The target was the bacterial UPF0235 protein DIU54_10785, or possibly one domain of it. Its site lay mostly in loops, with some strand residues, and combined arginine and lysine side chains with a nonpolar patch of proline and valine.

Target sequence: MADGIRPVDGGVRIDVRVTPRASRTAVEGVREGRLLVRVTAPPVDRAANDAVVEALADFFDTPRRHVRIVAGEKGRSKTIEITGLSADAAAARIARG

Starting minibinder, 89 residues: HLTPEERRRYLREFEEAFREILRILRGNPRARRKFLRLVREYLRSGDVEDFEENIDVWAYFLSLEDPELAERLEKYVNELPDAADRLSQ

A model of the two together, with the target as the first chain:
Amino acid sequence: MADGIRPVDGGVRIDVRVTPRASRTAVEGVREGRLLVRVTAPPVDRAANDAVVEALADFFDTPRRHVRIVAGEKGRSKTIEITGLSADAAAARIARG
Amino acid sequence: HLTPEERRRYLREFEEAFREILRILRGNPRARRKFLRLVREYLRSGDVEDFEENIDVWAYFLSLEDPELAERLEKYVNELPDAADRLSQ
């Protein structure tokens, strides 16, 4: 099982570490059990959280409505749930970079 | 679960980032006072998520007011909450 990626019924949960106000949006791979995500959005008015959801939906090629923050709404460490994506598929996509 | 050696390392990283932020903020006493209040609140509460949010919001508004200063702080504004995060694990 890849660190920070675990199957759930109907999808996958992924632990992420977010950097807001980054110079570019990027999904950078797993470090210390968390997927590193950079977003350009400021950390106000849910903008950073919305940007994280958009970035992950784009990265995993899944509808935005399937991507939800299920823990860590505040702070940089979050758990994301993606319905309709298997843990194996998520891990394979992350490994491709 | 951190070893005593890992805990000492992350405390040093926290202290170093904290010290560098204060040094850079010498020219902006208002921003410096706000920053110190946020750190004091974190040390009182131990609430890492709240600290990270407040530091990120503080840094954002500083970047609107004084973008050059905010750029100089960028490295340490990321290192400080990262050290706090590691200490909480």

All structures and binding outcomes were predictions drawn from modelled interfaces, and none was measured. The starting binder met the target through helices 3 and 4. In each round a script mutated the running best, initially the starting design, and the mutations were carried forward only if they improved on it.

Round 1 changed D to E at position 56 and R to L at position 86, and the predicted interface was far less stable. In helix 3, D56 had rested against target P20 and P43 and formed a salt bridge with target R76; in helix 4, R86 had paired with target E32. The variant could not be placed reliably, so the longer acid and the lost positive charge both remained possible causes.

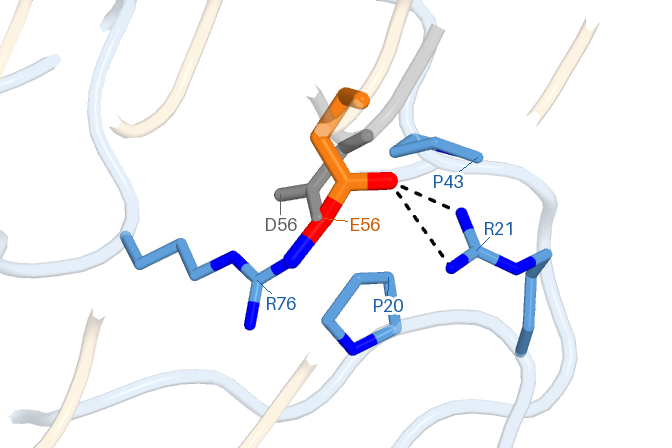
D to E at binder position 56, with the old side chain in gray, the new one in orange and target P20, R21, P43 and R76 in blue. In every panel, a dashed line is a polar contact in that particular model; the description keeps to bonds found in a majority of the models.

The round 2 mutant, Y to Q at position 60 with D to Q at position 85, was computationally classified as strongly affinity-reducing. Y60 in helix 3 had covered target R21, P42, P43 and V44, while D85 in helix 4 had bridged target R17 and R34. No dependable complex emerged, perhaps because glutamine supplied neither an aromatic face nor a negative charge.

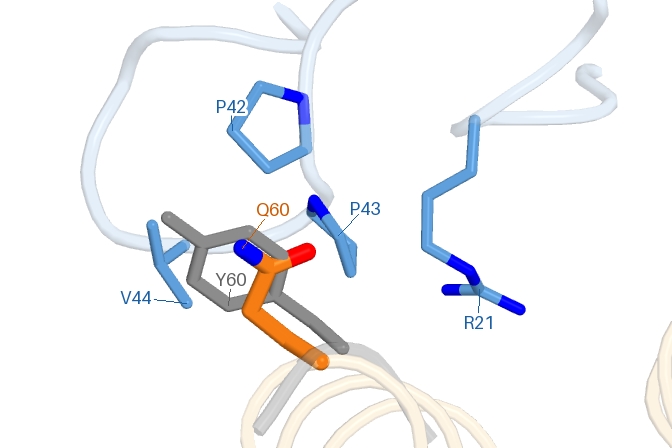
Y to Q at binder position 60, beside target R21, P42, P43 and V44.

In round 3, E to W at position 52 and D to I at position 56 greatly weakened predicted affinity. E52 in helix 3 had formed a salt bridge with target R17 and a hydrogen bond to the backbone of target R76, whose side chain paired with binder D56. The binding mode became uncertain; hydrophobic replacements presumably left these arginines without suitable partners.

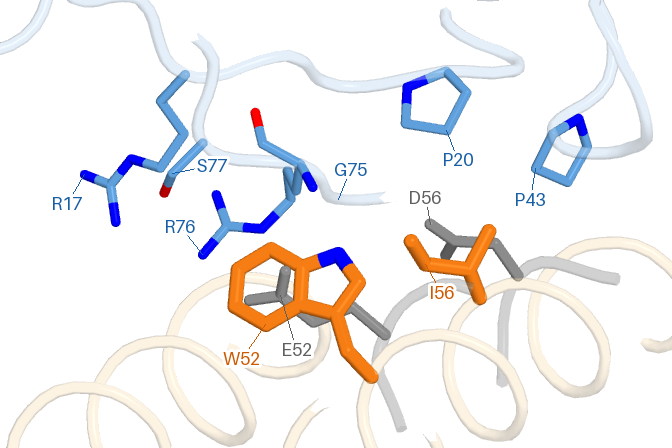
E to W at binder position 52 and D to I at position 56, near target R17, P20, P43 and R76.

Round 4 modified helix 3 through E to Y at position 53 and V to Y at position 57, and computed affinity held roughly steady. Y53 lay against target K74 as the glutamate had, and Y57 settled on target V44, which the valine had only grazed. Binder E49 also gained hydrogen bonds to the target backbone at K74 and G75. The added contacts brought no clear benefit, and neither mutation was kept.

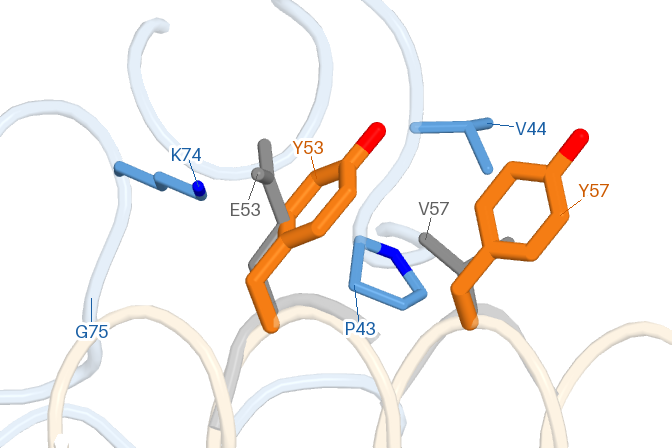
E to Y at binder position 53 and V to Y at position 57, with target P43, V44, K74 and G75.

In round 5, E to I at position 49 with E to S at position 52 was a large step backward in predicted binding. E49 in helix 3 had leaned on target K74, and E52 had engaged target R17 and R76. Removing acids that faced this basic surface was a likely cause, although the variant gave no trustworthy arrangement to inspect.

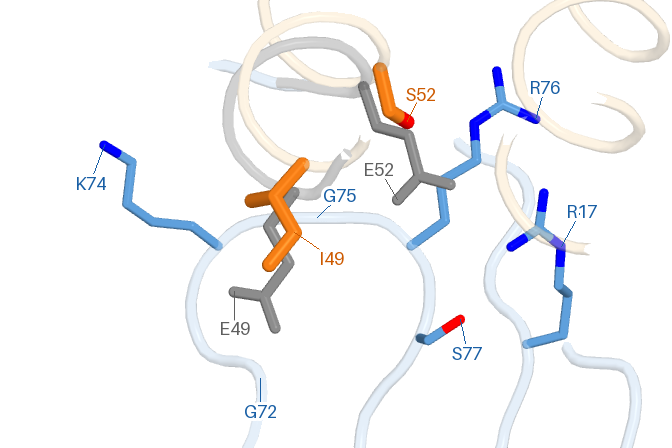
E to S at binder position 52 and E to I at position 49, near target R17, K74, G75 and R76.

When the binder carried N to A at position 78 and R to I at position 86 in round 6, its expected affinity fell sharply. These helix 4 mutations removed the groups that had hydrogen-bonded to target R76 and paired with target E32, respectively. With no convincing placement of the binder, the two losses could not be separated.

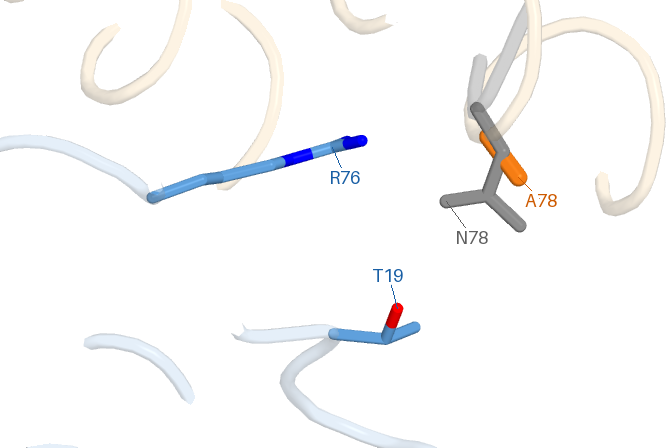
N to A at binder position 78, beside target T19 and R76.

After round 7 changed E to S at position 49 and Y to E at position 60, the modelled interface was less stable. S49 only brushed target K74 and G75. E60 formed a salt bridge with target R21 and still met V44, but lacked the tyrosine's contact with target P42 and P43; binder D56 also left target P20. The new charge pair apparently did not repay the lost packing.

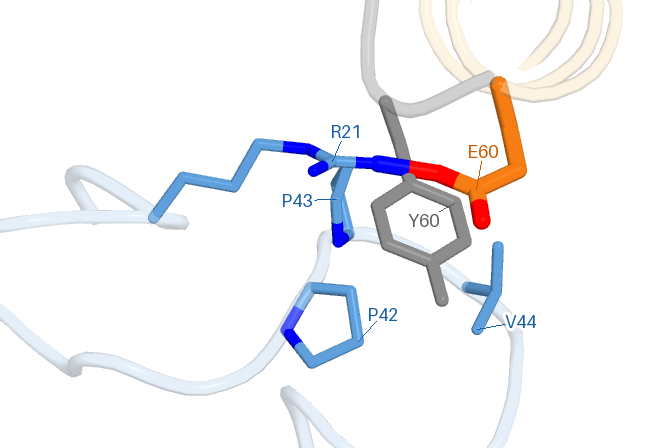
Y to E at binder position 60, with target R21, P42, P43 and V44.

The round 8 mutant, N to E at position 78 with P to F at position 81, was predicted to be affinity-enhancing. E78 turned a hydrogen bond with target R76 into a salt bridge, and F81, also in helix 4, lay against that arginine, which the proline had scarcely reached. Arginine's flat, charged end suits both acids and aromatic rings, so either mutation could have helped. Although binder D56 lost target P20 and binder D82 lost its salt bridge to target R17, this became the running best.

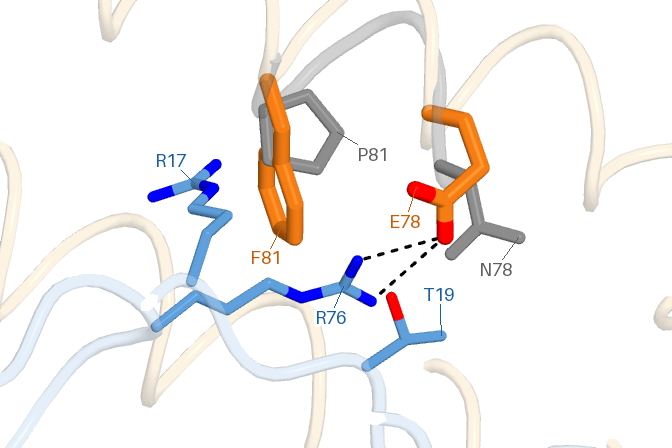
N to E at binder position 78 and P to F at position 81, with target R17, T19 and R76.

In round 9, L to I at position 38 and F to Y at position 61 improved predicted affinity, and both were carried forward. Position 38 in helix 2 had no persistent target contact before or after, and position 61 in helix 3 rested on target V44 with either ring. The contacts did not explain the gain.

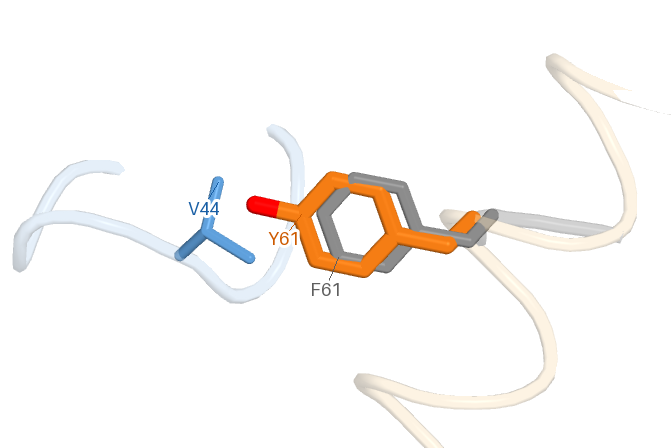
F to Y at binder position 61, beside target V44.

Round 10 altered the binder through K to L at position 34 and E to Y at position 53, and modelled affinity stayed about level. Neither residue at position 34 in helix 2 engaged the target steadily, and Y53 preserved the packing against target K74. That contact seemed not to require a negative charge. The running best was unchanged.

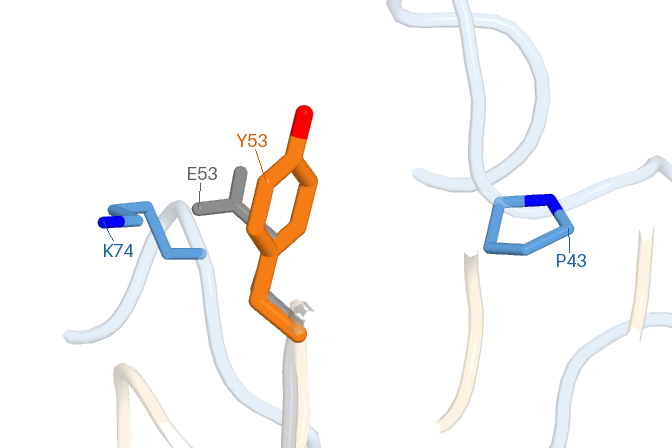
E to Y at binder position 53, with target P43 and K74.

In round 11, E to R at position 49 with Y to L at position 60 was a major setback for computed binding. Where E49 had skimmed the target, R49 hydrogen-bonded to its S77 backbone, and binder E53 gained a bond to the target G75 backbone. L60 touched the same residues as the tyrosine, but binder Y61 lost target V44. Leucine may have covered the patch less well, or the added positive charge may have suited the basic site poorly.

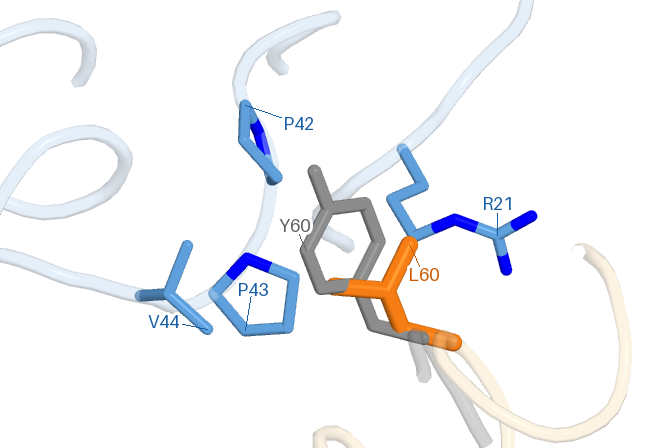
Y to L at binder position 60, beside target R21, P42, P43 and V44.

With E to K at position 52 and Q to N at position 89 in round 12, affinity was expected to fall steeply, and the binder found no well-defined position. The terminal Q89 had made only glancing contact with target R34. The likelier cause was therefore the charge reversal at position 52, which replaced the partner of target R17 with a like charge.

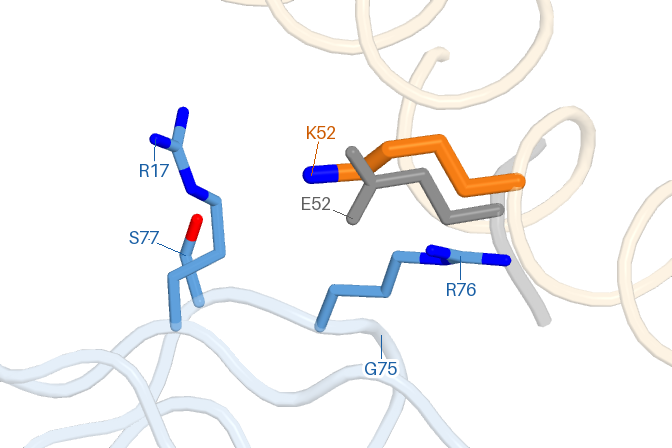
E to K at binder position 52, with target R17, G75, R76 and S77.

Following E to R at position 53 and F to H at position 81 in round 13, the predicted interface was about as stable as before. R53 still lay along target K74 despite its reversed charge. H81 kept a ring against target R76 and added a hydrogen bond to it, while binder V57 lost contact with target V44. Histidine appeared an adequate substitute, but the pair was not retained.

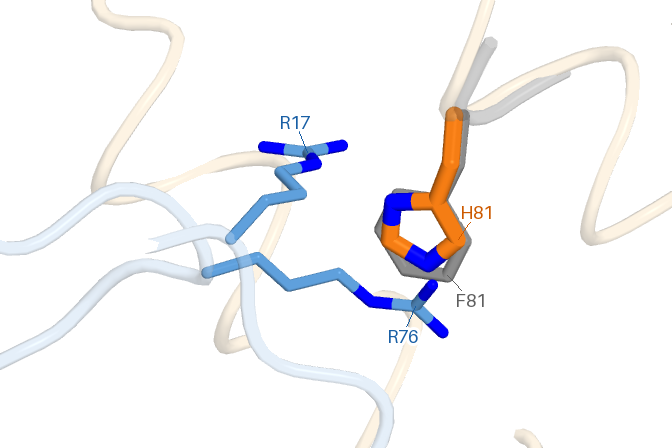
F to H at binder position 81, beside target R17 and R76.

The round 14 mutant, E to S at position 52 with E to Q at position 53, was predicted to be strongly affinity-reducing. S52 kept the backbone hydrogen bond and packing with target R76 but lost the salt bridge to target R17. Q53 shifted from target K74 to the G75 backbone, and binder Y61 and D85 lost packing against target V44 and R17, respectively. New hydrogen bonds from binder E49 to target R76 and S77 did not compensate, suggesting that the charge of E52 mattered.

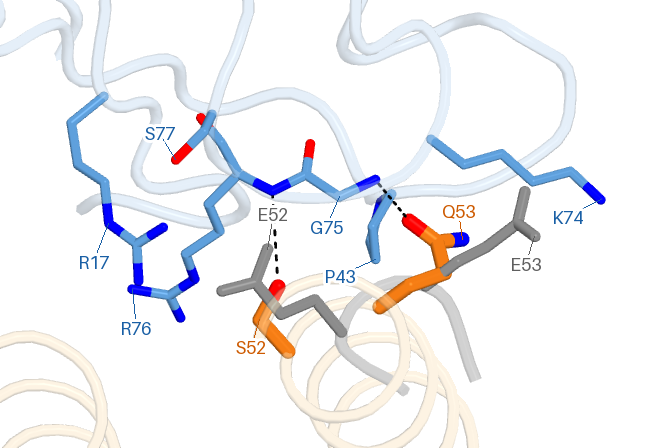
E to S at binder position 52 and E to Q at position 53, near target R17, K74, G75 and R76.

In round 15, E to W at position 53 and Y to L at position 60 severely weakened computed affinity, leaving no credible bound geometry. The original side chains had met target K74 and the patch around target P42 and P43, respectively. The earlier tolerance of tyrosine and arginine at position 53 pointed toward the loss of Y60, though tryptophan's bulk could have contributed.

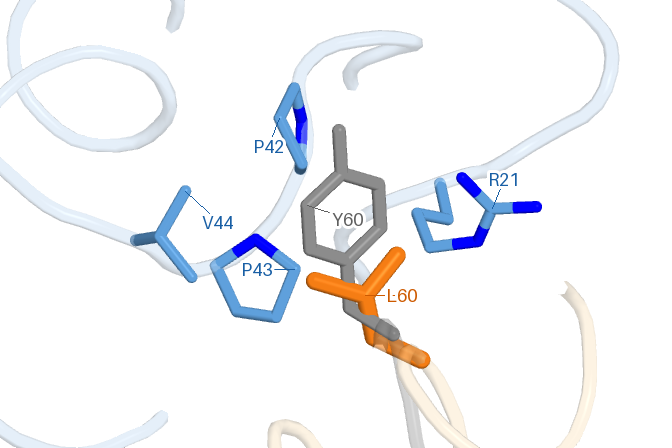
Y to L at binder position 60, with target R21, P42, P43 and V44.

Round 16 modified the binder through I to L at position 55 and E to G at position 71, and predicted affinity rose. Neither position, in helices 3 and 4 respectively, held a lasting target contact before or after, but binder D56 regained its packing against target P20. An indirect adjustment of the helices was possible, though not established. Both mutations joined the running best.

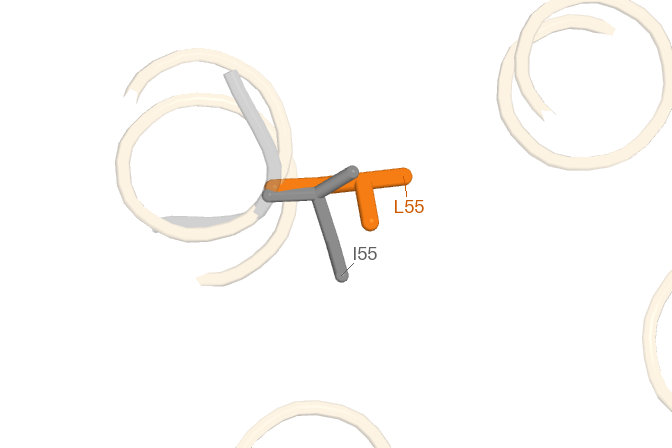
I to L at binder position 55, with no target residue near enough to be drawn.

In round 17, E to Q at position 53 with R to H at position 86 was neither a clear gain nor a clear loss in modelled binding, and was not kept. Q53 stayed against target K74, and H86 replaced the salt bridge to target E32 with a hydrogen bond. A polar partner for that glutamate appeared sufficient.

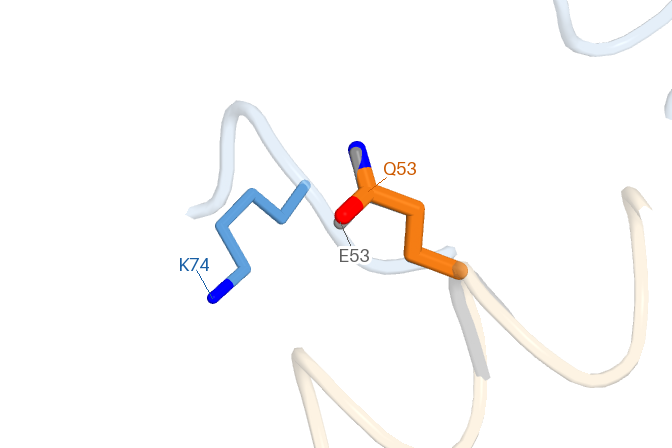
E to Q at binder position 53, beside target K74.

When helix 3 carried A to K at position 59 and S to N at position 63 in round 18, expected affinity dropped markedly. A59 had sat at the fringe of target R21, whereas K59 brought a positive charge close to target R76. N63 lost the serine's hydrogen bond to target R21 and hardly reached it. Repulsion and the missing bond could each have contributed.

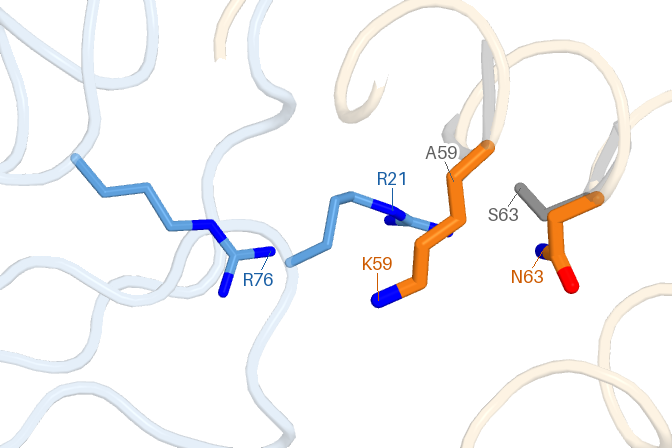
A to K at binder position 59 and S to N at position 63, with target R21 and R76.

The best design overall came from round 16. It combined N to E at position 78, P to F at position 81, L to I at position 38, F to Y at position 61, I to L at position 55 and E to G at position 71. It was predicted to bind far better than the starting design, with a confidently modelled interface.

Final sequence: HLTPEERRRYLREFEEAFREILRILRGNPRARRKFLRIVREYLRSGDVEDFEENLDVWAYYLSLEDPELAGRLEKYVEELFDAADRLSQ

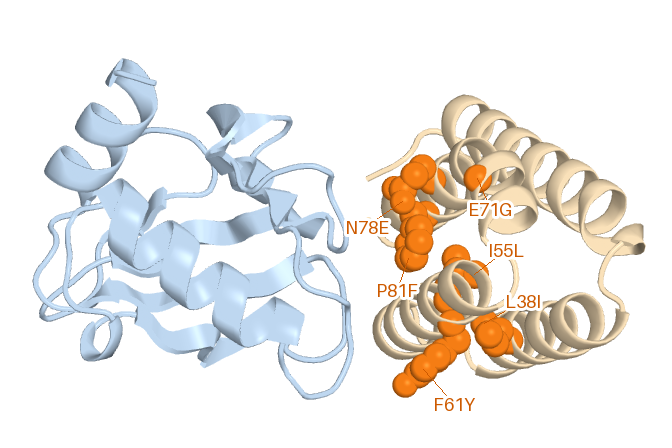
The final complex, with the target in pale blue, the binder in pale orange and side chains that differ from the start as orange spheres.

The predictions favored a binder that met the target's basic residues with acids: D50 for target K74, E52 for target R17, D56 and E78 for target R76, and D85 for target R17 and R34. They also favored aromatic packing, with Y60 across target R21, P42, P43 and V44, Y61 on target V44, and phenylalanine or histidine at position 81 against target R76. Serine at position 63 suited target R21, and arginine or histidine at position 86 suited target E32, while position 53 accepted several chemistries. The predictions disfavored variants that replaced binder E52, D56 or Y60, put an aliphatic residue at position 86, or introduced positive charge at position 49, 52 or 59. Because mutations always came in pairs, these single-position preferences remained inferences, but together they favored preserving the acid–arginine pairs and aromatic cover over simply adding contacts.